Substitutions in a minibinder against a bacterial TNase-like protein

The target is a bacterial TNase-like domain-containing protein: MRIESGLIVRKYLFYFSVFFLTILSSGFLSGRPLLAHEWFHVKWVNDGDTILLADGRHVRYIGINAPEIDHENKKAEVFGYEAKKYNQTLVLYKMVRLEFDKETHDRYGRTLAYVFLSNGVFVNKVLIEQGYAYCLSRRPNIKYDSVLLQSQRDAMSAKRKIWSNWKEKKRRYWGNRRSKRFHYTTCSFGKMIARENKIVFLRMWDAFRAGYAPCKKCMVRGVGEN

The starting minibinder: MTELRRYLFENQDPEESQEERFRKRYERIMNHFGEEMHGFHEDTDDLKRKGEPITERLLLSYMKAFMEGFEELFELMEEVVEYYERK

Predicted starting complex, target first:
Amino acid sequence: MRIESGLIVRKYLFYFSVFFLTILSSGFLSGRPLLAHEWFHVKWVNDGDTILLADGRHVRYIGINAPEIDHENKKAEVFGYEAKKYNQTLVLYKMVRLEFDKETHDRYGRTLAYVFLSNGVFVNKVLIEQGYAYCLSRRPNIKYDSVLLQSQRDAMSAKRKIWSNWKEKKRRYWGNRRSKRFHYTTCSFGKMIARENKIVFLRMWDAFRAGYAPCKKCMVRGVGEN
Amino acid sequence: MTELRRYLFENQDPEESQEERFRKRYERIMNHFGEEMHGFHEDTDDLKRKGEPITERLLLSYMKAFMEGFEELFELMEEVVEYYERK
Repeated sequence: MRIESGLIVRKYLFYFSVFFLTILSSGFLSGRPLLAHEWFHVKWVNDGDTILLADGRHVRYIGINAPEIDHENKKAEVFGYEAKKYNQTLVLYKMVRLEFDKETHDRYGRTLAYVFLSNGVFVNKVLIEQGYAYCLSRRPNIKYDSVLLQSQRDAMSAKRKIWSNWKEKKRRYWGNRRSKRFHYTTCSFGKMIARENKIVFLRMWDAFRAGYAPCKKCMVRGVGEN
Repeated sequence: MTELRRYLFENQDPEESQEERFRKRYERIMNHFGEEMHGFHEDTDDLKRKGEPITERLLLSYMKAFMEGFEELFELMEEVVEYYERK
């Protein structure tokens, strides 16, 4: 058999390939990926529930909604910039891990994720827990809905931030069990709720405590406004 | 099977009449339309607030969701007509 330079190099590539495949197979056979979590650098914080990664992806936090900041056509909601600032202290210029749910992108094309710090901090949960965001359930991405709701109940009980100085008049609201939205009884979207999904609340506080979020059509005022 | 179709036929009560099943299915379709209309308003209001245009991606996504609802509504209407024509 003739031995050529190309044959020797192929033997080395073969041995490195087998070694590499053996390492990957060993990790895979243990039922856990050999690779650790993939980490992404946060380049910018848009607001209290949206960030920009260094790889160019806009990430929208699943299951939460923060008060709005100033935009060209509308003034900031109460706590909007404080929520943004708090999100900045959590994640800006740090490495984060993304965990996905059933839908990985919204209808804007943003990445939908649960976001974690290297020390295990669950960013979506902390923003709720500290009163800088409220639960916003949206099917089918409901994996951590109960965890987020318990954190919201804790923030409400402690009267943190958006829950501080809460005042409202009793009035009737229609909740939709499927969408987790609540409406004034005069709302056209509220009138389309299936009877099996309709629930009545007498206070917005009770709707929030049950994990419902306000309809943006009929309830135009932001959370934390009296 | 679509997410909407799964919703329309989940949690069936075997003791319900066919008329009750039709009514529930109709109400679930209307519930779907209400949710999608509200979502469209939320998303377009967010864009308006930011001074950003409605994208083709966003519009197409909602149009597909509305079309899905109409397909299910027409299927229901066909079944209702057939049922009462036999009765």

All structures and binding outcomes here are predicted rather than measured.

The first variant puts methionine in place of the binder's Tyr7 and arginine in place of Glu35. Tyr7 lies against target Arg178 and hydrogen-bonds to Asn197, while Glu35 pairs with that same arginine and hydrogen-bonds to target Asn176 and the Ser179 backbone. Predicted affinity falls far behind the starting design, which remains the reference. No reliable bound arrangement emerges. Repulsion from Arg178 is plausible, but either substitution could be responsible.

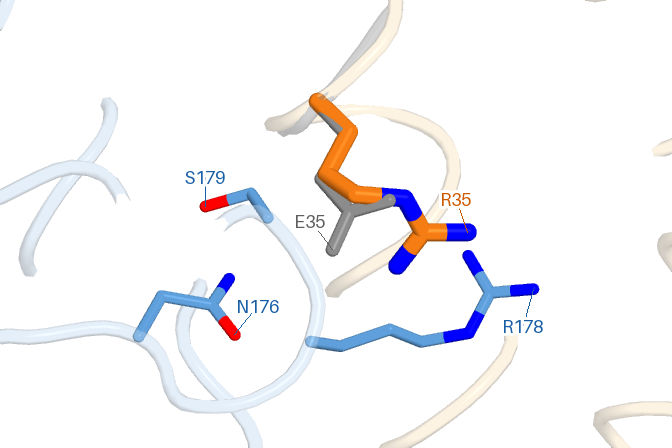
Arginine (orange) in place of Glu35 (gray), overlaid on the earlier design's pose, with target Asn176, Arg178 and Ser179 in blue. In every panel, a dashed line is a polar contact in that particular model; the text counts only contacts that most of the models share.

Next come lysine in place of Glu36, which forms a salt bridge with target Arg107, and aspartate in place of Glu42, which rests against target Lys216. Together they are a large setback for predicted binding, and the binder cannot be placed with confidence. Reversing the charge beside Arg107 is the likelier cause, though the shorter acid at 42 may contribute.

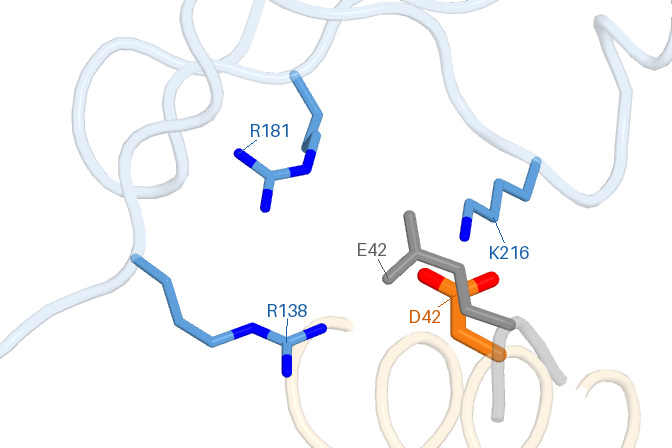
Aspartate in place of Glu42, with target Arg138, Arg181 and Lys216.

Phenylalanine in place of Glu27 changes a residue that touches target Ala194 and holds Arg195 by both a salt bridge and a hydrogen bond to its backbone. The modelled interaction suffers. The ring finds no lasting partner, and binder Asn31 loses hydrogen bonds to target Asn176 and Ala194, suggesting that position 27 steadies its neighbor.

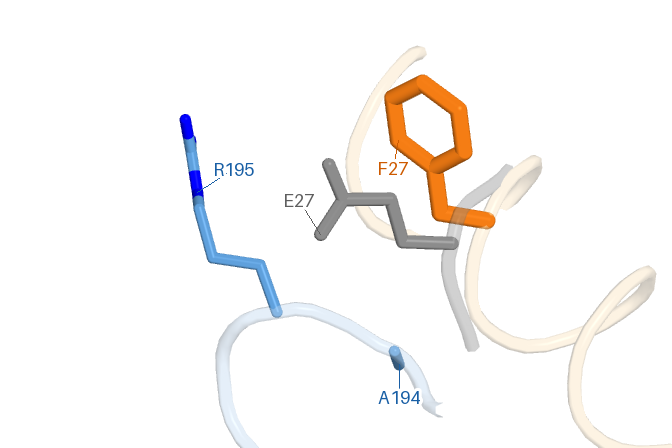
Phenylalanine in place of Glu27, with target Ala194 and Arg195.

With glutamate in place of Ala65, which only grazes target Arg107, computed affinity comes out about even with the reference. The glutamate also just brushes the arginine, so this position is probably too peripheral to help.

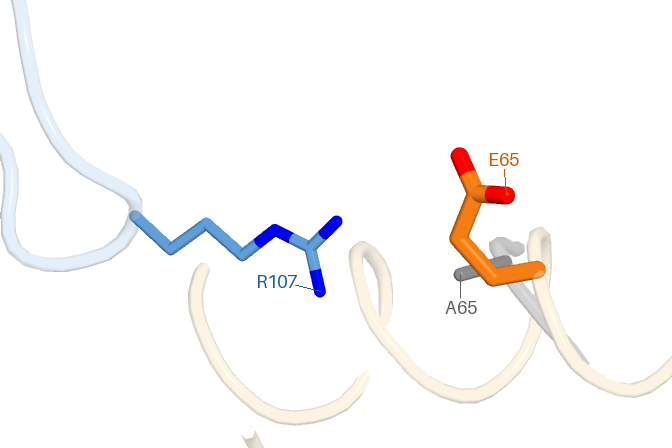
Glutamate in place of Ala65, with target Arg107.

Alanine in place of Glu3, the salt-bridge partner of target Arg139, is a roughly neutral change for predicted binding. The alanine makes no persistent contact, so this ion pair from the first helix appears dispensable.

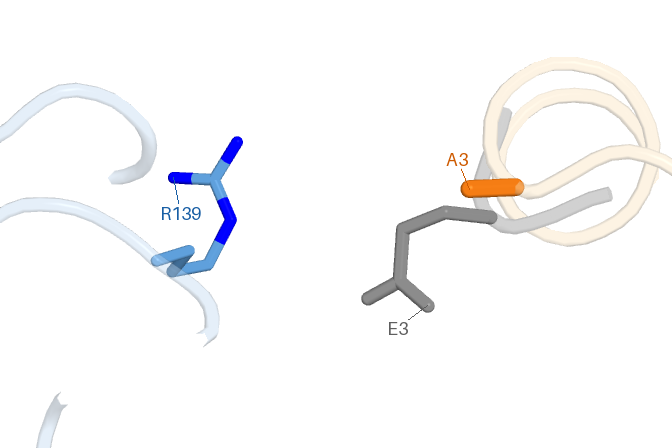
Alanine in place of Glu3, with target Arg139.

Methionine in place of Glu35 alters the binder's link to target Asn176, Arg178 and Ser179, this time with Tyr7 intact. The predicted interaction suffers badly, leaving no dependable docking. Methionine has similar reach but no carboxylate, which suggests that losing the acid's polar network is damaging even without a charge reversal.

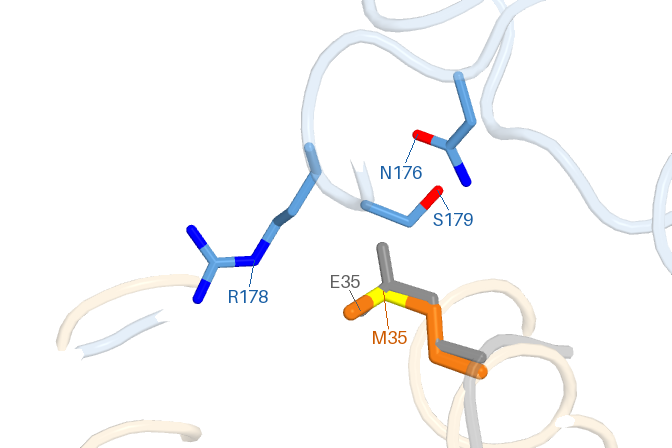
Methionine in place of Glu35, with target Asn176, Arg178 and Ser179.

Another variant combines tryptophan in place of His38 with tyrosine in place of Leu47. The histidine touches target Phe189 and Cys215 and hydrogen-bonds to the Lys216 backbone; the leucine leans on target Tyr108. Predicted affinity is about level with the reference. Trp38 meets target Ser179, Arg181 and Phe189, and Tyr47 keeps the leucine's contact. Binder Asp43 and Asp46 trade hydrogen bonds to Tyr108 for salt bridges, so gains and losses may cancel.

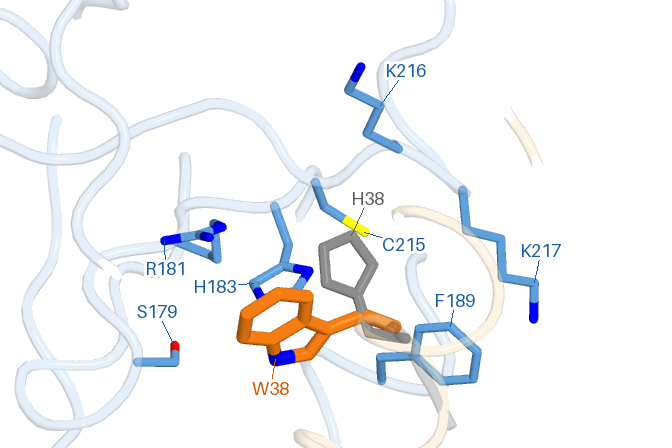
Tryptophan in place of His38, with target residues including Ser179, Arg181 and Phe189.

Arginine in place of Glu27, the partner of target Ala194 and Arg195, comes with leucine in place of Glu42, beside target Lys216. The pair is a setback for modelled binding. Leu42 touches target Lys216 and Lys217, while Arg27 pairs with target Glu196 but sits near the positive Arg195. As with phenylalanine, the bond to the Arg195 backbone goes and binder Asn31 loosens, which points toward position 27 without isolating it.

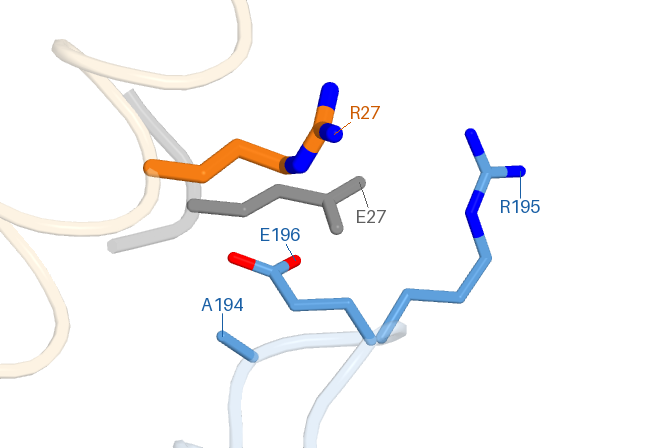
Arginine in place of Glu27, with target Ala194, Arg195 and Glu196.

Still on the starting design, glutamate goes in place of His38, the neighbor of target Phe189, Cys215 and Lys216. The predicted interaction benefits greatly, and this variant becomes the reference. Glu38 gives up the bond to the Lys216 backbone but keeps the other two contacts and adds target Arg181. Binder Asp43 and Asp46 gain salt bridges to target Arg138 and Arg110, respectively. Those bridges also appeared in the tryptophan variant without net benefit, so the likelier explanation is a negative charge in positive surroundings.

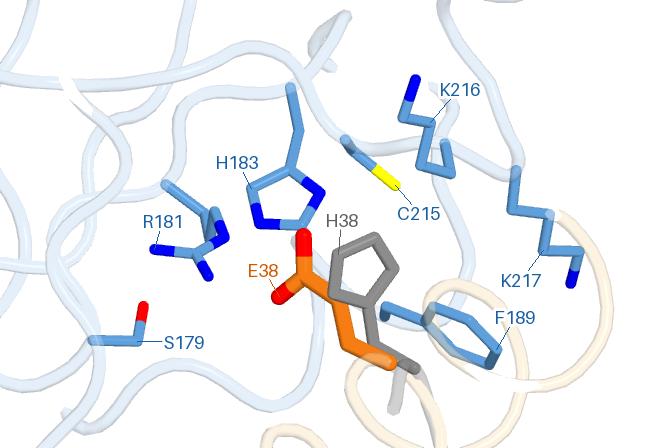
Glutamate in place of His38, with target residues including Arg181, Phe189 and Cys215.

On this background come glutamate in place of Tyr7, which contacts target Arg178 and Asn197, and glutamate in place of Arg23, which lies against target Arg195 despite their like charges. Computed affinity comes out behind the reference. Both acids form salt bridges, Glu7 with Arg178 and Glu23 with Arg195, but these apparently fail to repay the lost packing and the tyrosine's hydrogen bond.

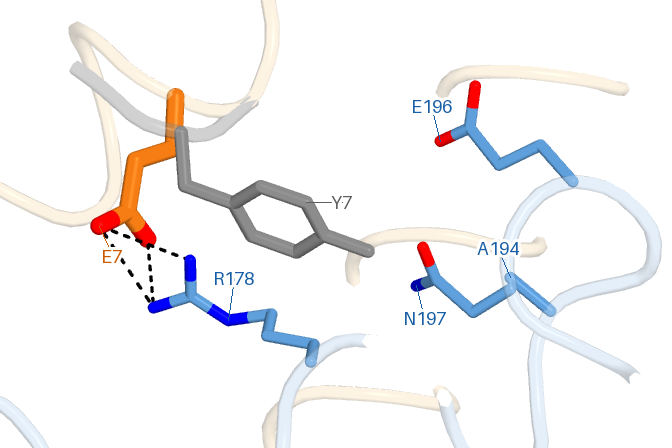
Glutamate in place of Tyr7, with target residues including Arg178 and Asn197.

Tyrosine in place of Glu38, which sits against target Arg181, Phe189 and Cys215, is a large setback for predicted binding. The tyrosine reproduces the original histidine's contacts and leaves Arg181, which also loses its salt bridge with binder Glu42. This supports the idea that charge serves this site better than an aromatic ring.

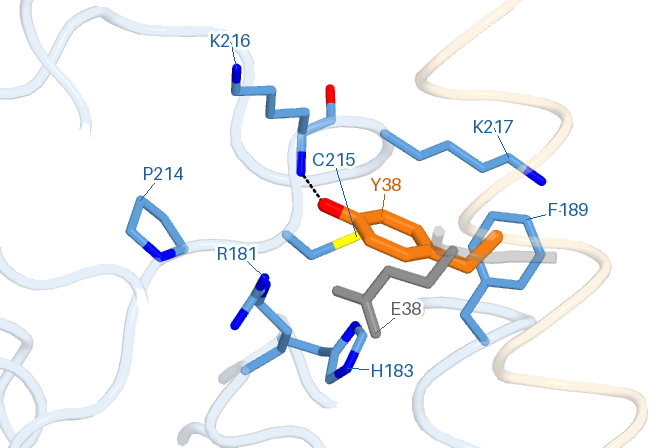
Tyrosine in place of Glu38, with target residues including Arg181, Phe189, Cys215 and Lys216.

Arginine in place of Asp46 reverses a charge that pairs with target Arg110 but also lies near target Glu68. The modelled interaction suffers. Arg46 settles against target Tyr108 and Arg110, probably turning attraction into repulsion, and binder Arg49, Lys50 and Glu52 each lose a polar contact.

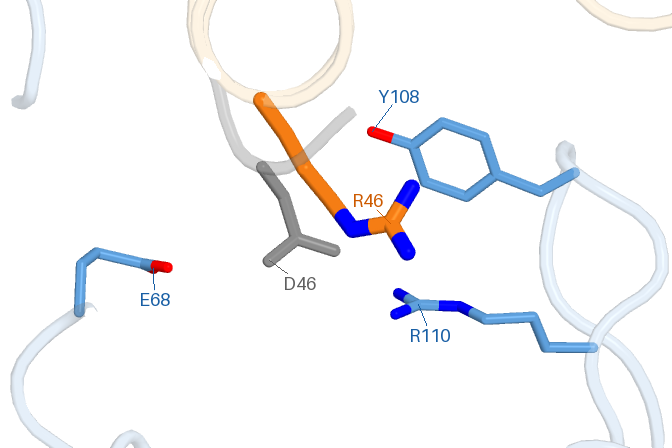
Arginine in place of Asp46, with target Glu68, Tyr108 and Arg110.

Tyrosine in place of His41 is then combined with asparagine in place of Lys50. The histidine touches target Phe189 and Lys217; the lysine pairs with target Asp47, touches Thr50 and lies near Arg110. Predicted affinity comes out ahead, and both substitutions join Glu38 in the reference. Tyr41 extends the histidine's contacts to target Lys216, Asn50 only skims the surface, and binder Glu38 gains contact with target His183. Broader packing or less repulsion from Arg110 could explain the gain; the two cannot be separated.

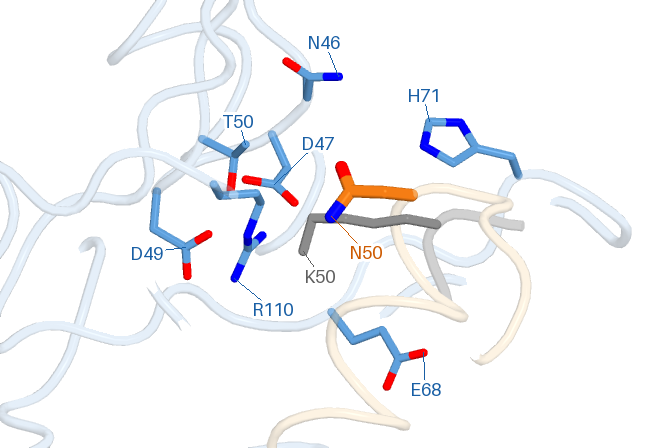
Asparagine in place of Lys50, with target residues including Asp47, Thr50 and Arg110.

Glycine in place of Glu15, a loop residue with no regular target partner, is essentially neutral for computed binding. The glycine makes no lasting contact either, as expected away from the interface.

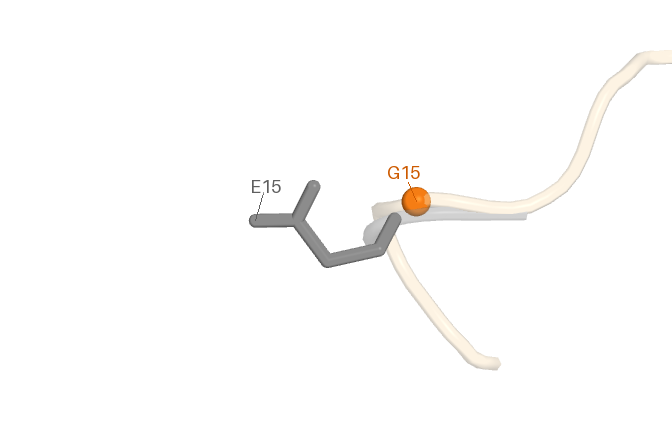
Glycine in place of Glu15, with no target residue near enough to draw.

With glutamine in place of Glu27, which holds target Ala194 and Arg195, the predicted interaction is largely unaffected. The salt bridge goes, but glutamine keeps the Ala194 contact and the hydrogen bond to the Arg195 backbone. Phenylalanine and arginine lost both, so shape and hydrogen bonding seem to matter more here than negative charge.

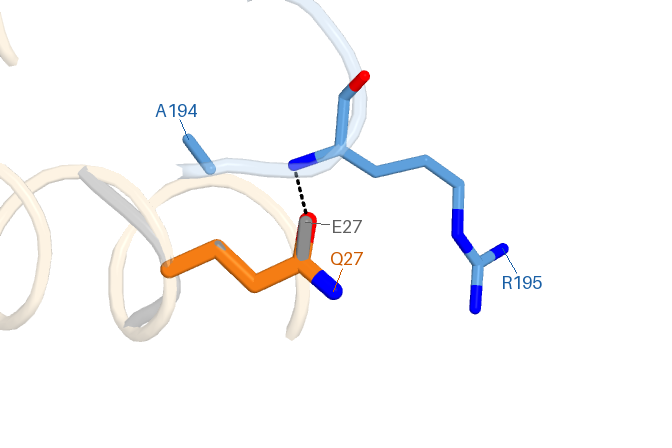
Glutamine in place of Glu27, with target Ala194 and Arg195.

Phenylalanine in place of Leu58 enlarges a side chain resting on target Arg107 and Tyr108. Modelled affinity comes out about even, and the reference stands. The ring touches the same two residues, so its extra bulk apparently adds little.

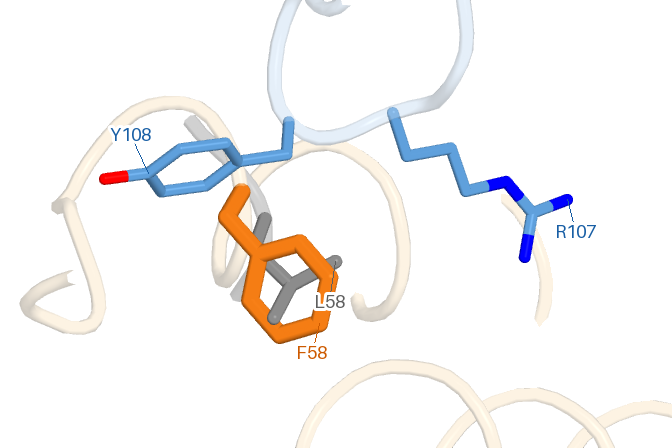
Phenylalanine in place of Leu58, with target Arg107 and Tyr108.

The best design carries Glu38, Tyr41 and Asn50 and is predicted to bind far better than the start, with a confidently modelled interface: MTELRRYLFENQDPEESQEERFRKRYERIMNHFGEEMEGFYEDTDDLKRNGEPITERLLLSYMKAFMEGFEELFELMEEVVEYYERK

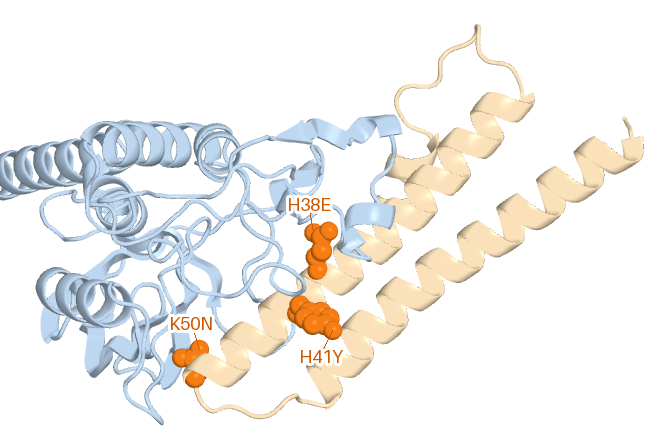
The final complex, with the target pale blue, the binder pale orange and side chains that differ from the start as orange spheres.

The predictions favor a binder whose second helix presents acids to the target's arginine-rich surface. The clearest cases are Glu35 at target Arg178 and Asn176, Asp46 at target Arg110, and Glu38, which in the final model lies against target Arg181 and hydrogen-bonds to Ser179 and His183. Position 27 takes glutamate or glutamine, either of which reaches the target's Arg195 backbone. Paired substitutions give weaker support for the binder's Tyr7, Arg23, Glu36 and Glu42, and for Tyr41 together with Asn50. Position 58 accepts leucine or phenylalanine, and positions 3, 15 and 65 tolerate the changes tried.

The models argue against removing the acid at 35, an aromatic ring instead of glutamate at 38, a positive charge at 46, and bulky side chains at 27 that give up its hydrogen bond. They also caution against trading established packing and hydrogen bonds for new salt bridges, even on so charged a surface.